The target is an MBL fold metallo-hydrolase from Streptomyces.

Target sequence: MPPLSLTVLGTASPHPAPGRPCSGYLLRGGGAEVWVDAGPGTFAELQRHTDPSRLTAIWISHLHADHSADLLAAVYAFAYGGH

Starting nanobody, numbered sequentially along the chain: EVQLVESGGGVVQPGGSLRLSCAASGSITDRSVVAWYRQAPGKQRELVALIFGDDFRDSADSVKGRFTISRVNAKDTVYLQMNSLRPEDTALYYCYMLDLRSQYGPKYWGQGTLVTVSS

Every structure and binding outcome here is predicted rather than measured.

## Position 107

What does K107M do for the binder? The design ranks worse, and the starting nanobody remains the parent sequence. K107 only grazes the target's T11 and Y25, and with methionine the binder has no reliable placement. Such faint contacts do not explain the loss.

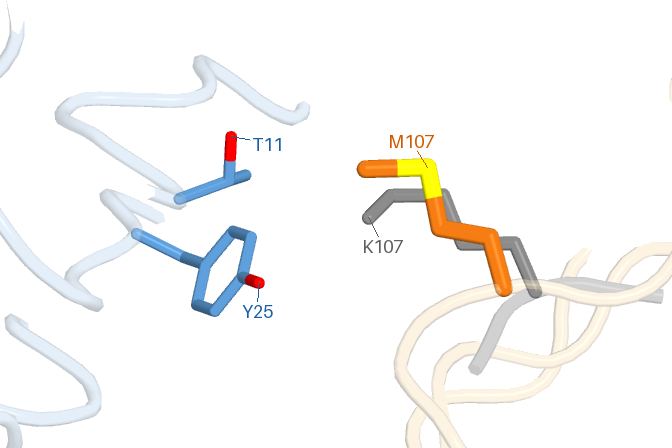
K107M beside target T11 and Y25, with the old side chain gray, the new one orange and target residues blue. In every panel, a dashed line is a polar contact in that particular model; the text follows the consensus of the predictions, so the two can differ.

## Three changes in CDR3

How does L100I+Q103S+G105L fare? Computed binding goes down sharply. In the parent sequence, L100 rests against target Y25 and its backbone hydrogen-bonds to H62, Q103 bonds to target H64 and H67, and G105 brushes Y25. The new design has no dependable pose, and no single change can be blamed.

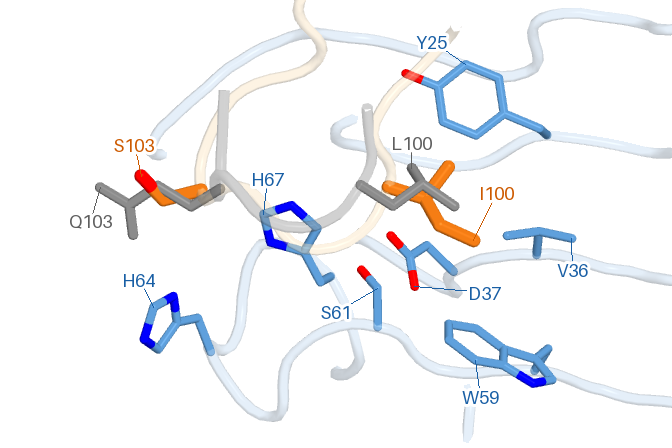
L100I+Q103S laid onto the parent pose, near target Y25, W59, H64 and H67.

## Changes in two loops

What about D55E+S59P+L100R? This design ranks far worse. The binder's D55 and S59 only skim target W59 and L4, respectively, so L100 has the most contact to lose. Arginine may suit its site poorly, or proline may distort CDR2, but the complex is too uncertain to tell.

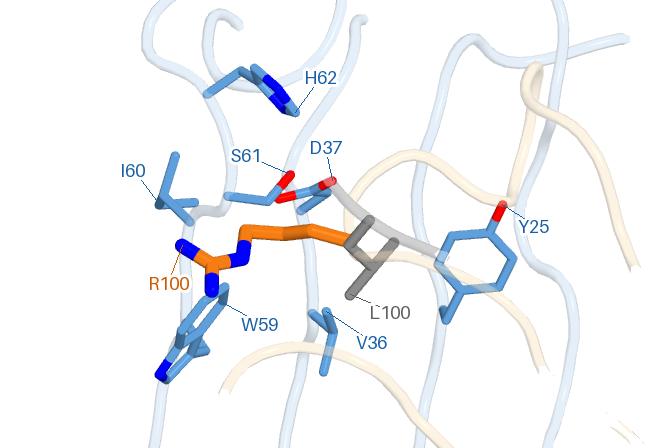
L100R laid onto the parent pose, near target Y25, D37, W59 and H62.

## Position 59

What happens with S59I alone? It is predicted to be strongly deleterious. The binder's serine hardly reaches target L4, and although isoleucine looks a natural partner for leucine, no convincing complex forms. The contacts leave this unexplained.

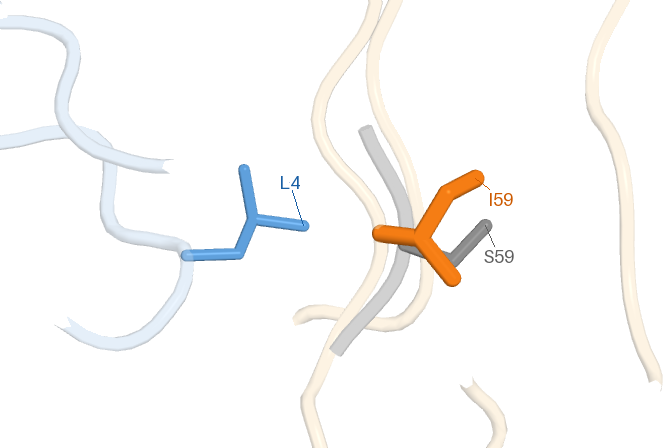
S59I laid onto the parent pose, beside target L4.

## Position 103

What does Q103S do by itself? It is predicted to be neutral and is not kept. Serine gives up the hydrogen bond to target H64, retains the backbone bond to H67, and nestles against H62 and H67, apparently an even trade.

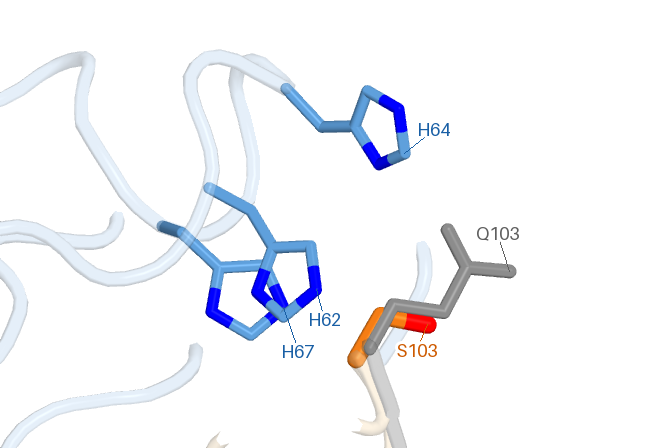
Q103S with target H62, H64 and H67.

## Position 96

How does the binder respond to Y96V? Computed binding goes down. Y96 lies against L6 on a target strand, whereas the valine design cannot be placed with confidence. Valine is hydrophobic too, but probably too short to cover that leucine.

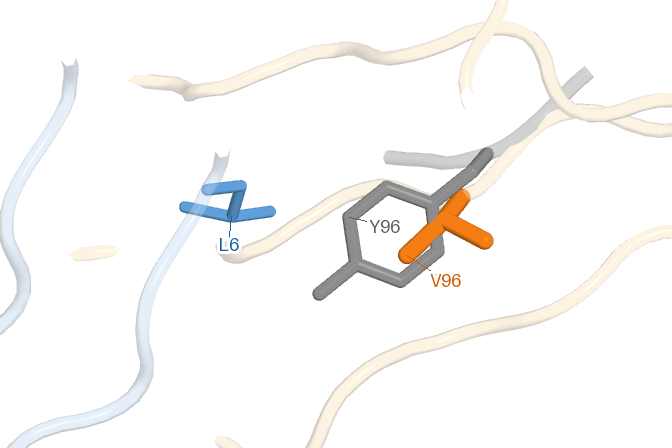
Y96V beside target L6.

## One change in each CDR

Where does R31N+L50V+L98W rank? Far worse than the parent sequence. R31 contacts target W59 and bonds to the backbone of S61, L50 sits among target L4, L6 and L27, and L98 meets target Y25. With all three replaced, no clear binding mode emerges. A lost bond, a cavity or crowding could each contribute.

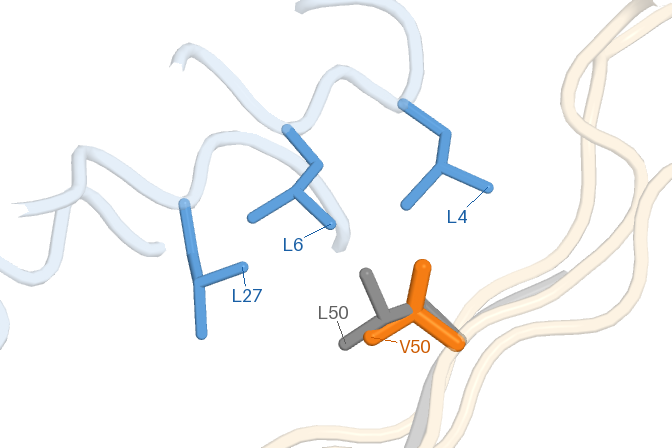
L50V among target L4, L6 and L27.

## Position 52

What does one extra hydroxyl do, in F52Y? The change is predicted to be deleterious. F52 occupies a hydrophobic patch of target L27, V36 and W59, and with tyrosine the pose becomes uncertain. A hydroxyl is costly to bury without a hydrogen-bond partner, which may be the trouble here.

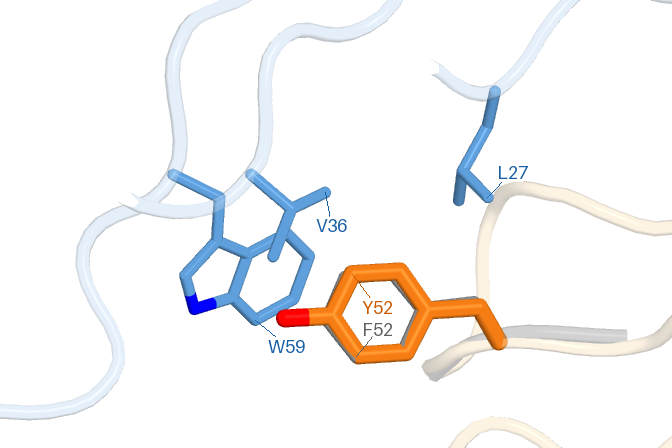
F52Y with target L27, V36 and W59.

## Positions 56, 98 and 100

What comes of F56L+L98Y+L100I? Computed binding goes down steeply. F56 spreads across target L4, L27, R28, G29 and A32, while L98 and L100 share target Y25. The replacements yield no trustworthy pose. All remain largely hydrophobic, which suggests that shape matters at one or more of these positions.

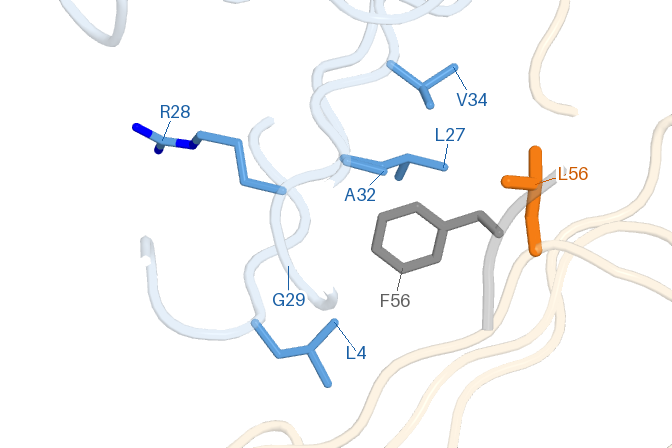
F56L laid onto the parent pose, near target L4, L27, R28, G29 and A32.

## Position 55

Which way does D55I move the prediction? Computed binding goes up, and I55 joins the parent sequence. Aspartate scarcely meets target W59, but isoleucine settles against it. The likely gain is nonpolar contact with the indole ring, in place of a charge that prefers water.

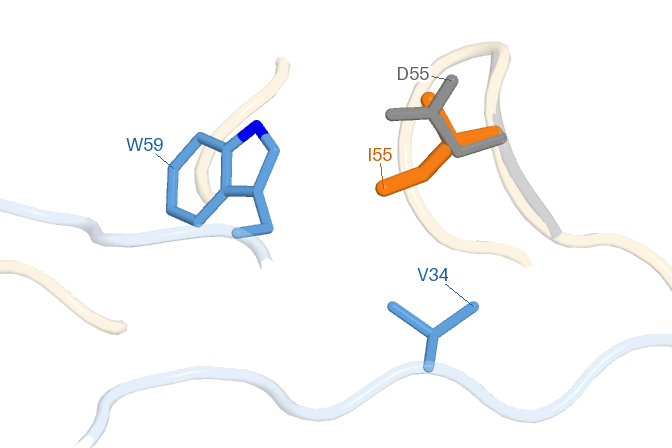
D55I with target V34 and W59.

## Position 56

And F56L on its own? It ranks far worse than the new parent sequence. Phenylalanine covers target L4 and much of the stretch from L27 to A32, and with leucine the binder finds no settled position. The smaller, branched side chain probably cannot match the broad face of the ring.

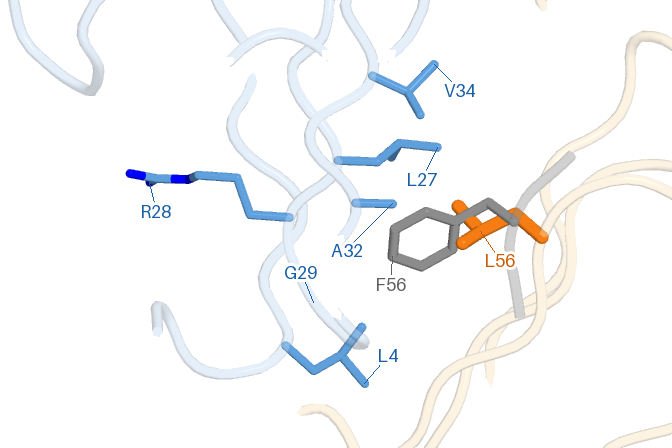
F56L laid onto the parent pose, near target L4, L27, G29, A32 and V34.

## Position 103 alongside I55

What does Q103S do now that I55 is present? The design ranks about the same, so glutamine stays. In this parent sequence Q103 has no consistent target contact. Serine touches target H67 and bonds to it through its own backbone, but that contact brings no evident advantage.

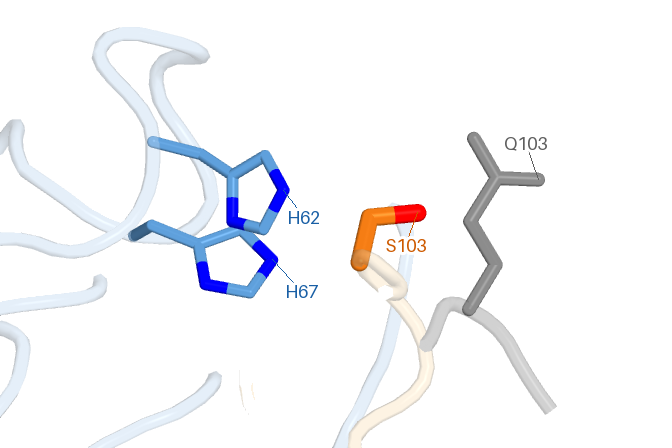
Q103S with target H62 and H67.

## Position 104

What should we expect from Y104S? It is predicted to be highly deleterious. Y104 has no lasting contact with the target, yet the serine design loses a well-defined pose, so the contacts offer no explanation. The ring might help hold CDR3 in shape.

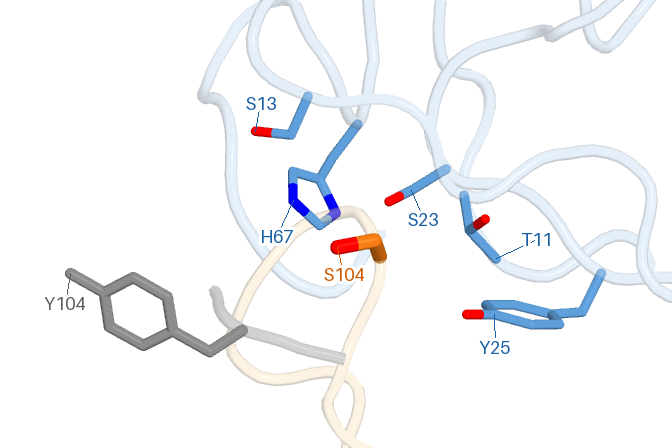
Y104S laid onto the parent pose, near target T11, S13, Y25 and H67.

## Position 98

How does L98F compare with the parent sequence? It ranks far worse. L98 leans on target Y25, and although two aromatic rings can pair well, the phenylalanine design gives no reliable complex. The space may be too tight for a ring.

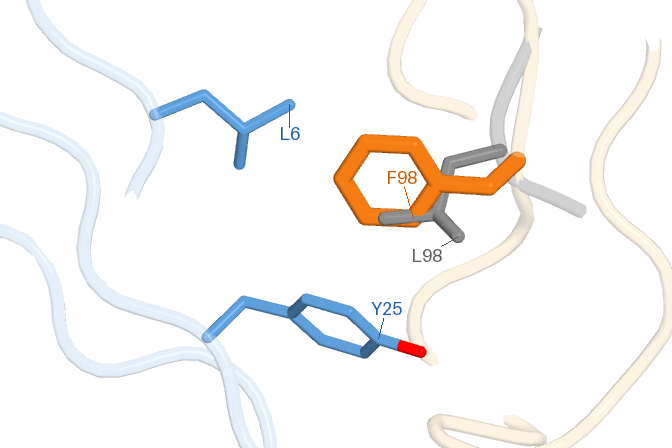
L98F laid onto the parent pose, with target L6 and Y25.

## Positions 100, 103 and 105

What is the effect of L100P+Q103S+G105R? Computed binding goes up greatly, and all three changes enter the parent sequence. Beforehand, L100 touches target Y25, V36 and W59. P100 meets Y25, V36 and S61 and makes a backbone hydrogen bond to target H67. S103 also bonds to H67, while R105, like the glycine it replaces, has no regular partner.

Elsewhere, the binder's V33, L98 and R101 gain contacts with target L27, L6 and S61, respectively. Proline restricts the backbone and may hold the loop in a shape that fits, but the credit belongs to the set, especially as Q103S alone is predicted to be neutral.

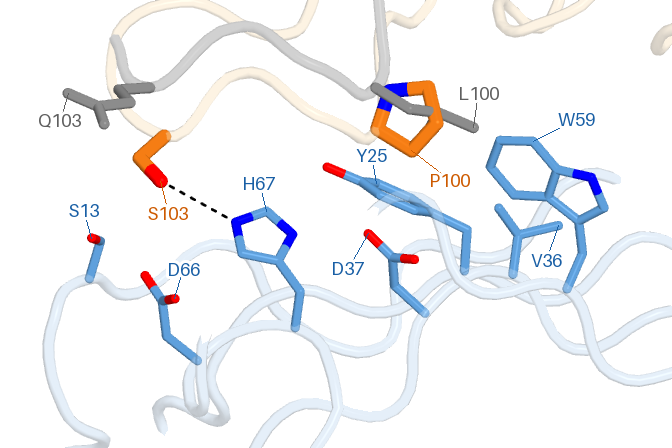
L100P+Q103S with target Y25, V36, W59, D66 and H67.

## Position 107 alongside the new CDR3

What does K107M do in this setting? It is predicted to be beneficial and is carried forward. Lysine only brushes target V8, whereas methionine lies against it, plausibly a better nonpolar match, although binder R31 loses its contact with target W59. The same change ranks worse in the starting nanobody, so its value appears to depend on the surrounding sequence.

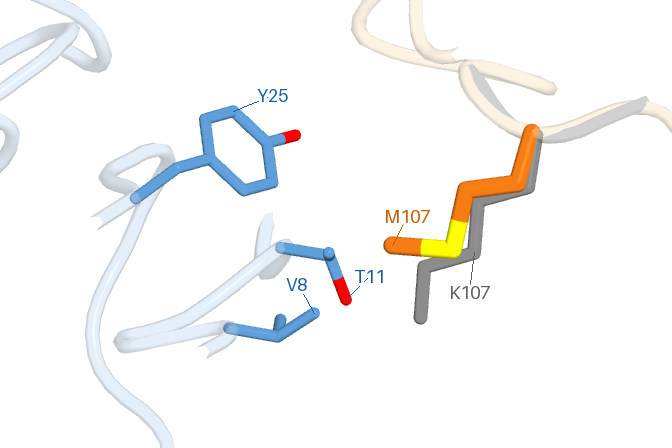
K107M with target V8, T11 and Y25.

## Position 100

What follows from P100R? Computed binding goes down markedly. In this parent sequence, proline fits against target Y25, V36, W59 and S61 and bonds to H67. Arginine keeps Y25 and S61 and forms a salt bridge with target D37, but gives up the rest.

Binder R31 regains target W59, yet R101 loses its packing against target S61, S103 its bond to H67 and M107 its contact with V8. One salt bridge seems poor compensation for unsettling the loop.

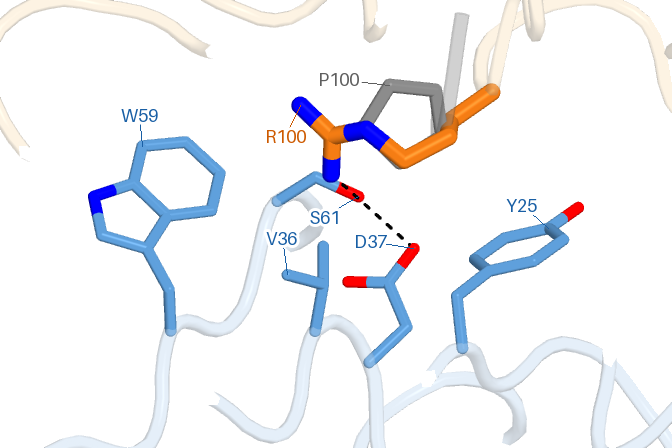
P100R with target Y25, V36, D37, W59 and S61.

## Methionine at position 52

How does F52M rank? Worse, so phenylalanine stays. Methionine reaches the same target residues, L27, V36 and W59, and binder R31 picks up W59 as well. The partners alone do not account for the drop, though a rigid ring may fill the patch better than a flexible chain.

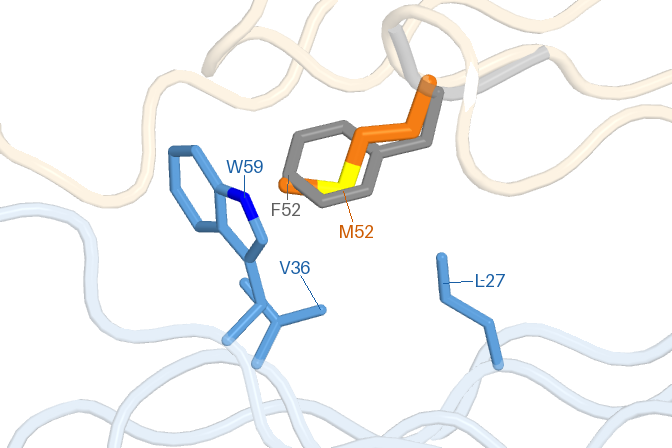
F52M with target L27, V36 and W59.

## Position 98 alongside the new CDR3

What does L98F do with P100 and M107 in place? It is again predicted to be strongly deleterious. Phenylalanine keeps target Y25 and adds L6, but the binder's V33, L50 and M107 lose target L27, L4 and V8, respectively, even as R31 regains target W59. The larger ring may prop the two surfaces apart.

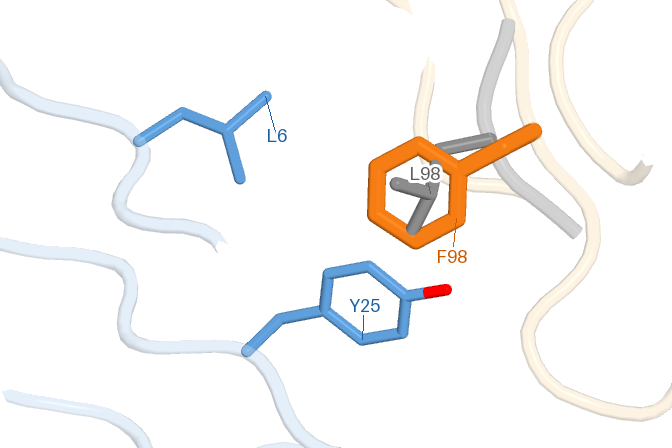
L98F with target L6 and Y25.

## What the predictions favor

The best design carries D55I+L100P+Q103S+G105R+K107M. It ranks far better than the start and has a confidently predicted interface.

Final sequence: EVQLVESGGGVVQPGGSLRLSCAASGSITDRSVVAWYRQAPGKQRELVALIFGDIFRDSADSVKGRFTISRVNAKDTVYLQMNSLRPEDTALYYCYMLDPRSSYRPMYWGQGTLVTVSS

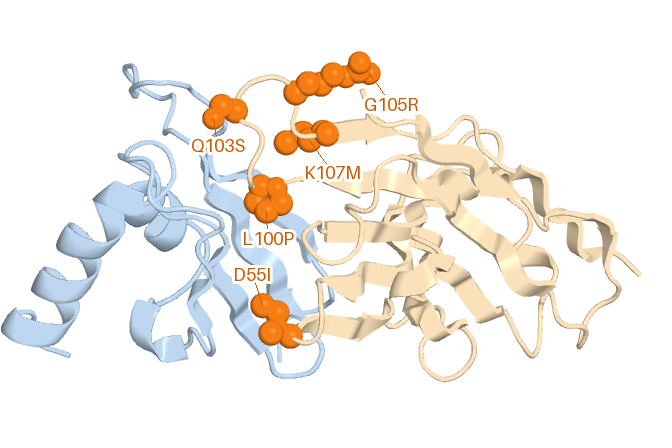
The whole final complex, with the target pale blue, the binder pale orange and side chains that differ from the start as orange spheres.

So what does this target want from a binder? The predictions favor closely fitted hydrophobic side chains across its strands. Binder L47, L50 and Y96 cover the target's L4 to L6, V33 meets L27, and phenylalanines at 52 and 56 span the surface from L4 and L27 to W59. Leucine suits binder position 98, against target Y25. Isoleucine at 55 adds contact with target W59, and methionine at 107 reaches target V8 once the other changes are present.

At the target's loops, the favored contacts are more polar. In the best design, P100 bonds to target H67 through its backbone, R101 to the backbone of S61, S103 to D66 and H67, and D58 to the backbone of G30. P100, S103 and R105 are best taken together.

The predictions disfavor aromatic bulk at binder position 98, arginine at 100, isoleucine at 59, tyrosine or methionine at 52, and the smaller side chains tried at 56, 96 and 104. A new contact, even a salt bridge, has to be weighed against what the rest of the interface gives up.